Nanobody edits against a teleost Kazal-like domain

This site poses a problem of mixed chemistry. A helix carries the positive charges of an arginine and a lysine, while nearby loops and a strand expose hydrophobic side chains and backbone groups. A binder has to accommodate the charges while fitting closely against the rest.

The target is a Kazal-like domain-containing protein from teleost fish, and the binder is a nanobody. All structures and binding outcomes here are computed predictions, not laboratory measurements.

Target sequence: LMTELFSLLFLLVIKVNLSREPLCPQMEIAACPMNFAPVCGSDGNTYANECTLCVRSRKIKMEILIAKEESC

Starting nanobody: DVQLVESGGGLVQPGGSLRLSCAYSGSISSIFALDWYRQAPGKERELVAGINILGAGYADSTNYADSVKGRFTISRDSAKNTVYLQMNSLKPEDTAVYYCNADAVLRGRINEYWGQGTQVTVSS

Modelled complex:
């Protein structure tokens, strides 16, 4: 029982760590490239590129991780 | 520059419906997000619904605040350069000034634009 609960907690931690932190500036984001390199955010939204995800994350004051390196 | 003009606000009874429109013009090809915000008297402006514009050949990605999910629908008609907010099952707590907002990349720089707002009042 304790081993099963420990294994489940370990799998949940591994699952969370498979999402990556976006490379967002700590400061106001002043510029984004216009390239199309879609990412799927942990919020379930697709972004045209990582920079636009960072802009959204800062604007709404929520952490958004990159769940997939592609559209959702 | 981008210009945003909201319309469609008004007085409606609880349970009623309204459709807001936001016409966008100017440097519109650089817009990557279009959002609706609202601000009730004495409260902070809050995000209601948004659209991420992904480009030709890709469907828009839409999102909603929890308080409006299932009642509000955001949509865009790219031929008319207009974003809509269809508001159904309206409640008194939806009373606010609704603002259209756009994020654009112009010459590599991020610019944010706001409309002047349109009043929505839900009251008996």
């Amino acid at each position: 029982l304790m081993t099963e609960l420990f294994s489940l907690l370990f799998l949940l931690v591994i699952k969370v760590n498979l999402s990556r932190e976006p490379l967002c500036p700590q400061m106001e984001i002043a510029a984004c490239p216009m390239n199309f390199a879609p990412v799927c955010g942990s919020d379930g939204n697709t972004y045209a590129n990582e920079c636009t995800l960072c802009v959204r994350s800062r604007k709404i004051k929520m952490e958004i991780l990159i769940a997939k390196e592609e559209s959702c | 520059d981008v210009q945003l003009v909201e319309s469609g606000g008004g007085l409606v009874q609880p349970g009623g419906s309204l459709r807001l429109s936001c016409a966008y013009s100017g440097s519109i090809s650089s817009i990557f997000a279009l959002d609706w915000y609202r601000q009730a008297p004495g409260k902070e402006r809050e995000l209601v619904a948004g659209i991420n514009i992904l480009g030709a050949g890709y469907a828009d990605s839409t999102n909603y605040a929890d308080s409006v999910k299932g009642r509000f629908t955001i949509s865009r008609d790219s031929a008319k350069n207009t974003v809509y907010l269809q508001m159904n099952s309206l409640k008194p707590e939806d009373t606010a000034v609704y603002y259209c907002n756009a994020d654009a990349v112009l010459r590599g720089r991020i610019n944010e634009y706001w409309g002047q707002g349109t009043q929505v009042t839900v009251s008996s």

Numbering is sequential along each chain and follows no antibody scheme. Every edit is in the binder, and each mutant is compared with the working design, the best so far.

1. G108→L, in CDR3, is expected to leave affinity about the same. Glycine makes a backbone hydrogen bond with the target's C32, whereas leucine only grazes the target's A30, A31 and C32. Losing that bond appears to cost little. The working design keeps glycine.

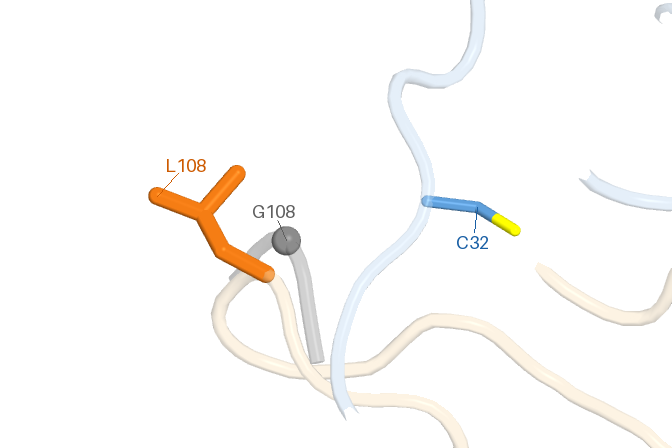
G108→L beside the target's C32, with the old side chain in gray, the new one in orange and target residues in blue. Only one of the repeated predictions is pictured each time, with dashes for its possible hydrogen bonds; the text follows the consensus of the predictions, so the two can differ.

2. Together, V105→I and I110→V in CDR3 are expected to enhance affinity. The longer I105 keeps valine's contact with the target's M34 and also reaches C32. The shorter V110 gives up the target's I29 but retains its other packing and its backbone hydrogen bond to A30. The hydrophobic fit may be closer overall. Both edits enter the working design.

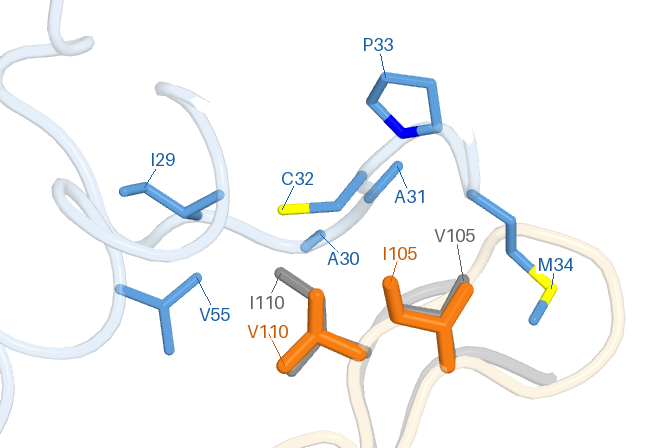
V105→I and I110→V along the target's I29 to M34 and V55.

3. Combining L54→V in CDR2 with N111→Y in CDR3 gives an expected enhancement of affinity. Leucine lies against the target's T46, Y47 and A48, while valine touches T46 and F36. Position 111 makes no lasting contact before or after. Elsewhere, binder Y58 gains a hydrogen bond to target S71, and binder S61 leaves target T46. Both edits are carried forward.

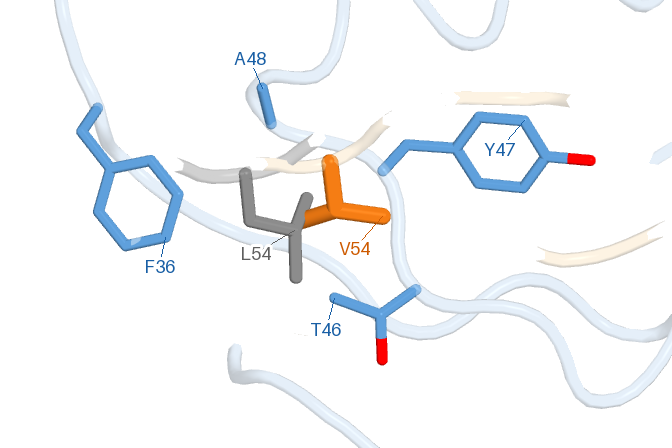
L54→V near the target's F36, T46, Y47 and A48.

4. With V110→I, no real change in affinity is expected. Isoleucine recovers the target's I29, but binder I105 loses target C32, and binder N52 loses its hydrogen bond to target T46. Either branched residue seems to serve, which points to V105→I as the likelier source of the gain in mutant 2. V110 stays.

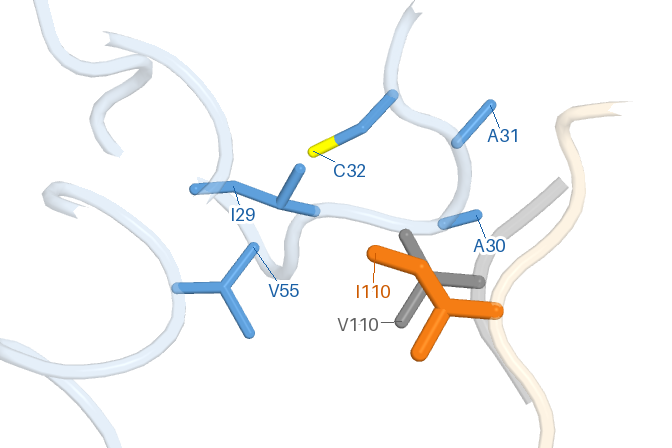
V110→I beside the target's I29 to C32 and V55.

5. The reversal V54→L is expected to reduce affinity. Leucine leaves the target's F36 for Y47 and A48, and the surrounding changes of mutant 3 are undone, including the bond from binder Y58 to target S71. Because Y111 is still present, this isolates a benefit from valine, whose smaller size may let CDR2 settle better. V54 is retained.

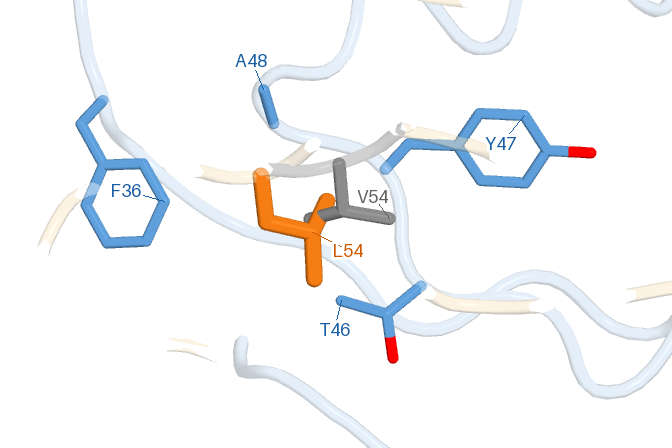
V54→L with the target's F36, T46, Y47 and A48.

6. Enhanced affinity is expected from N52→D in CDR2. Asparagine hydrogen-bonds to the backbone of the target's T46. Aspartate instead forms a salt bridge with target R56 and still packs against Y47. The backbones of binder I51 and T62 also gain hydrogen bonds to target R56 and N45, respectively. Adding a negative charge beside the arginine, with almost no change in size, plausibly explains the gain. D52 joins the working design.

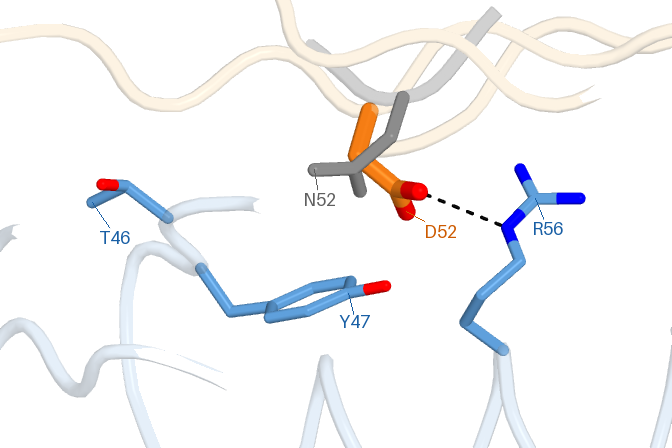
N52→D among the target's T46, Y47 and R56.

7. I51→F, in CDR2, is expected to reduce affinity sharply. Both residues make the same backbone hydrogen bond to the target's R56, so the contacts do not explain the loss. The ring may fit poorly within the nanobody itself. Isoleucine is kept.

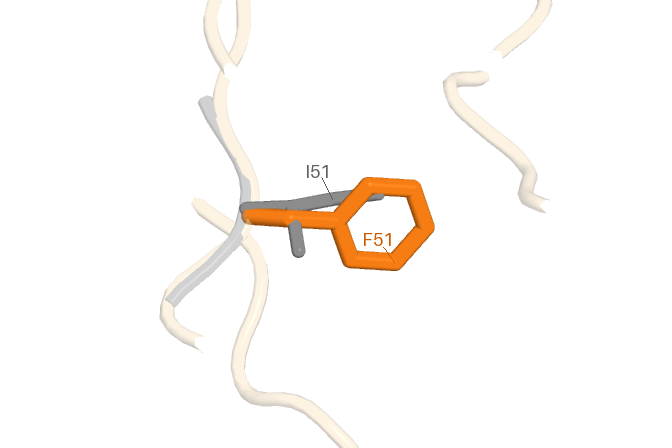
I51→F, with no target residue close enough to be drawn.

8. For G108→N, expected affinity is essentially unchanged. Asparagine preserves glycine's backbone hydrogen bond to the target's C32 and adds no steady contact. As with leucine, the side chain seems to matter little here. The working design stands.

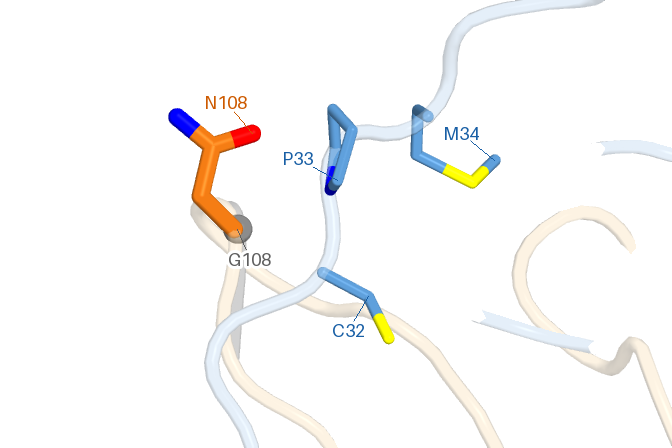
G108→N beside the target's C32, P33 and M34.

9. Pairing I51→E with I53→W in CDR2 brings a large expected reduction in affinity. Glutamate loses the backbone bond to the target's R56, and tryptophan loses isoleucine's faint contact with target A48. Binder D52 also leaves target Y47. The loop may be distorted, though neither edit can be singled out. Both are discarded.

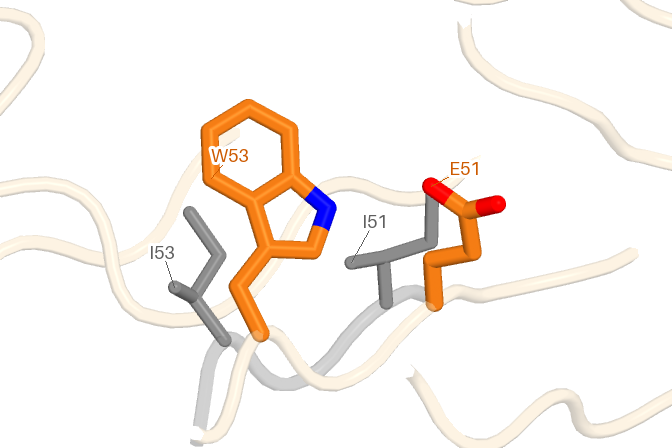
I51→E and I53→W, with no target residue near enough to show.

10. D52→E and Y58→T, both in CDR2, are expected to reduce affinity greatly. Glutamate keeps the salt bridge to the target's R56, but binder I51 loses its bond to that arginine. Threonine barely reaches target F36 and S71, giving up tyrosine's packing and hydrogen bond. The longer acid, the missing ring or both could be responsible. Neither edit is kept.

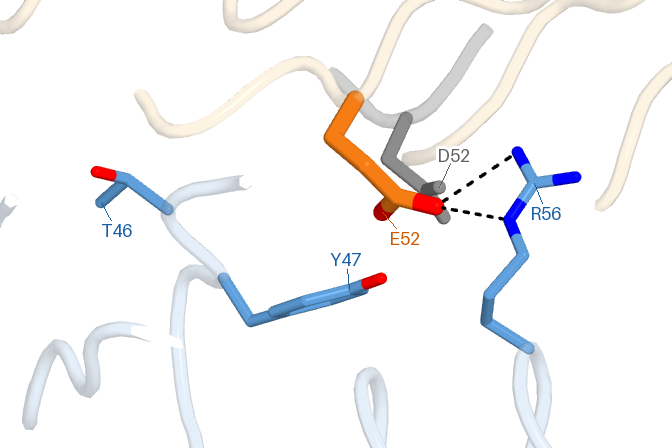
D52→E near the target's T46, Y47 and R56.

11. A steep reduction in affinity is expected for G55→L in CDR2. Leucine packs against the target's F36, which glycine only brushes. However, binder A56 loses that same ring, binder D52 leaves target Y47, and binder I51 loses its bond to target R56. The new bulk probably displaces the loop, so glycine stays.

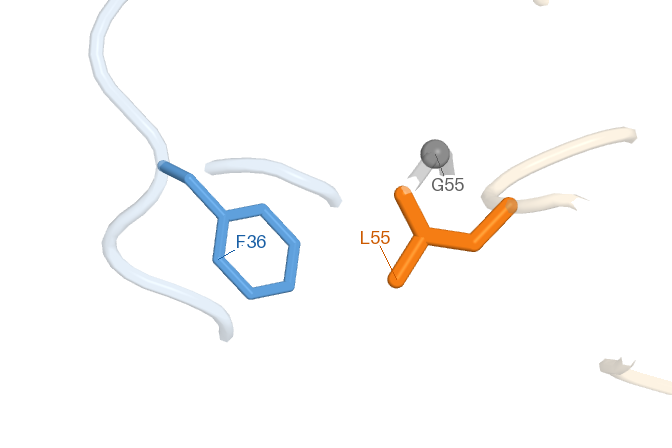
G55→L beside the target's F36.

12. The mutant with D52→Y and V54→M is expected to have greatly reduced affinity. Tyrosine hydrogen-bonds to the target's T52 and the backbone of A48, but gives up the salt bridge to R56. Methionine adds target Y47 and A48 to valine's contacts. These additions apparently cannot offset the lost charge or possible crowding, and the pair is dropped.

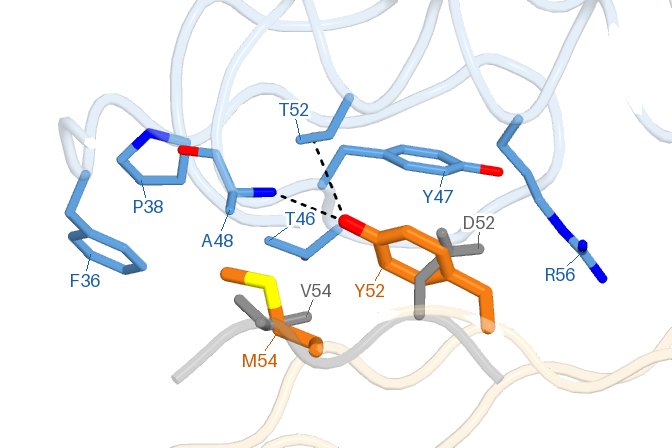
D52→Y and V54→M amid the target's F36, T46, Y47, A48, T52 and R56.

13. D52→M with R109→I in CDR3 is expected to reduce affinity markedly. Methionine packs against the target's Y47 and R56 but cannot form aspartate's salt bridge. Position 109 only skims the target loop around A30 with either side chain. The missing acid is the more visible cause, although the edits are not separated. Neither is adopted.

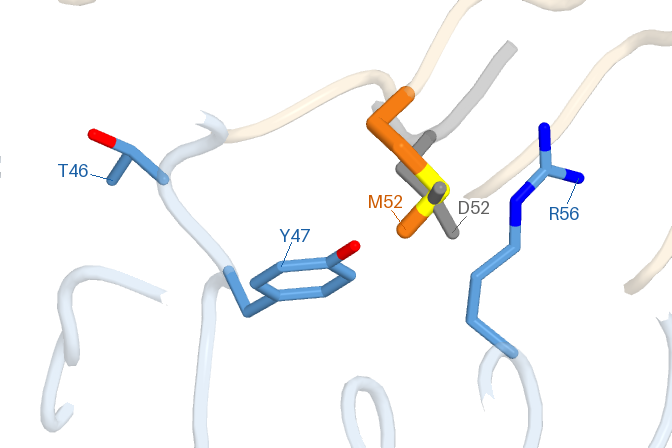
D52→M with the target's T46, Y47 and R56.

14. Reduced affinity is expected when D52→N accompanies A56→P in CDR2. Asparagine returns to the backbone of the target's T46 in place of the salt bridge, and proline loses alanine's contact with target F36. The result agrees with mutant 6, though proline may contribute. The working design is unchanged.

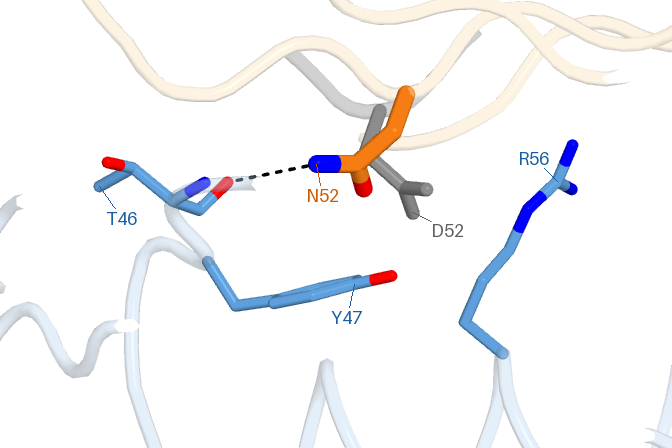
D52→N near the target's T46, Y47 and R56.

15. G50→Q, at the start of CDR2, is expected to reduce affinity. Glutamine presses on the target's R56, which glycine scarcely touches. Meanwhile, binder framework residues L47, T62 and N63 lose contacts with target I60, N45 and R56, respectively. There may be too little room for a long side chain. Glycine remains.

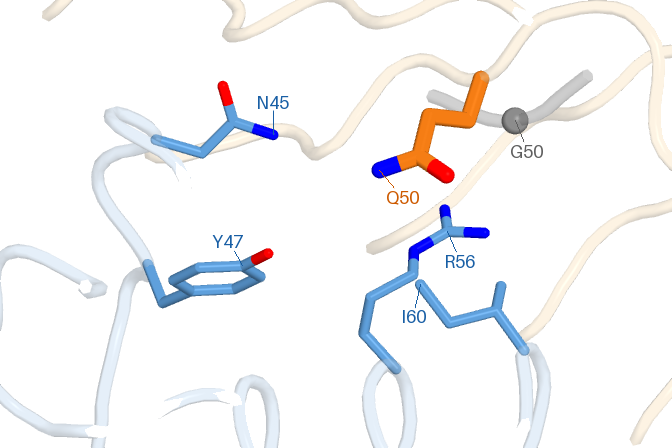
G50→Q among the target's N45, Y47, R56 and I60.

16. Making D52→L and G108→N together leads to a large expected reduction in affinity. Leucine packs against the target's N45, Y47 and R56 without a salt bridge, while N108 adds a hydrogen bond to the backbone of target M34. Since G108→N alone makes little predicted difference, leucine is the likely cause. Both are set aside.

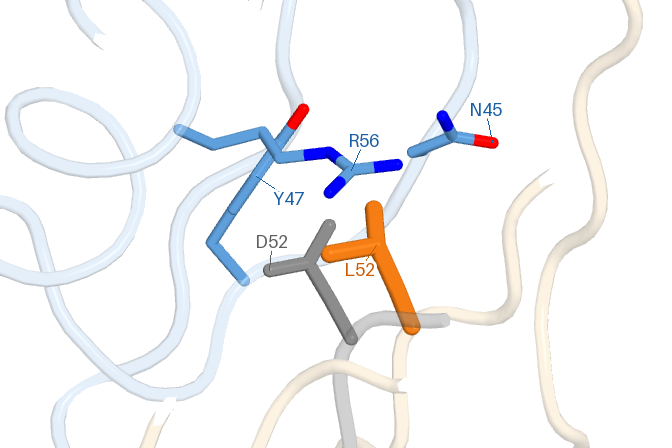
D52→L beside the target's N45, Y47 and R56.

17. With D52→L and V54→L, affinity is expected to be much reduced. L52 touches the target's N45 and Y47 but abandons R56, and L54 again trades target F36 for Y47 and A48. Both changes echo earlier losses, so both may contribute. D52 and V54 stay.

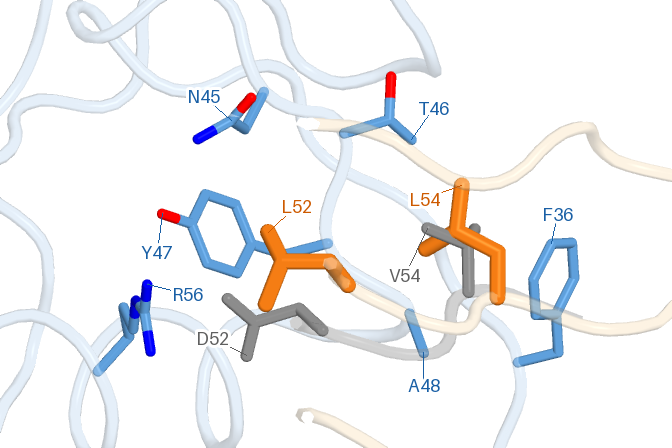
D52→L and V54→L near the target's F36, N45 to A48 and R56.

18. I51→F plus I53→L is expected to reduce affinity substantially. Neither new residue holds a steady contact, so the backbone bond to the target's R56 and the light touch on A48 disappear. I51→F alone already causes a large predicted loss, leaving the effect of leucine unclear. The pair is not kept.

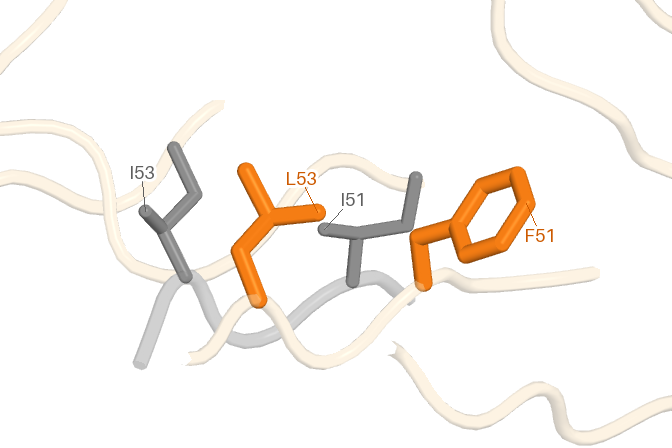
I51→F and I53→L, with no target residue within drawing range.

The best design overall is mutant 6, which carries N52→D, L54→V, V105→I, I110→V and N111→Y. Its interface is modelled with confidence, and its expected affinity is far higher than that of the start.

Final nanobody: DVQLVESGGGLVQPGGSLRLSCAYSGSISSIFALDWYRQAPGKERELVAGIDIVGAGYADSTNYADSVKGRFTISRDSAKNTVYLQMNSLKPEDTAVYYCNADAILRGRVYEYWGQGTQVTVSS

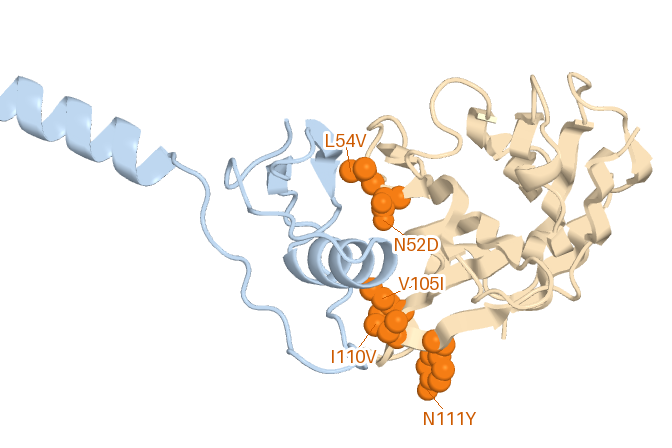
The whole final complex, with the target in pale blue, the binder in pale orange and side chains that differ from the start as orange spheres.

The predictions favor a binder that meets the target's helix with short acids: D52 for target R56, D103 for target K59, and D35 for both. Around the target's F36, they favor the compact binder residue V54, in a loop where A56 and Y58 also touch the ring. Along the target loop from A30 to M34, they favor branched hydrophobic side chains, with isoleucine at binder position 105 and valine or isoleucine at 110. Binder position 108 tolerates both substitutions tried, and Y111 has no demonstrated role.

The changes to avoid lie in CDR2: bulk in place of G50 or G55, a larger residue at 54, replacement of I51, and loss of the aspartate at 52. In these predictions, an added contact is a poor bargain when it disturbs the fit around the target's R56 and F36.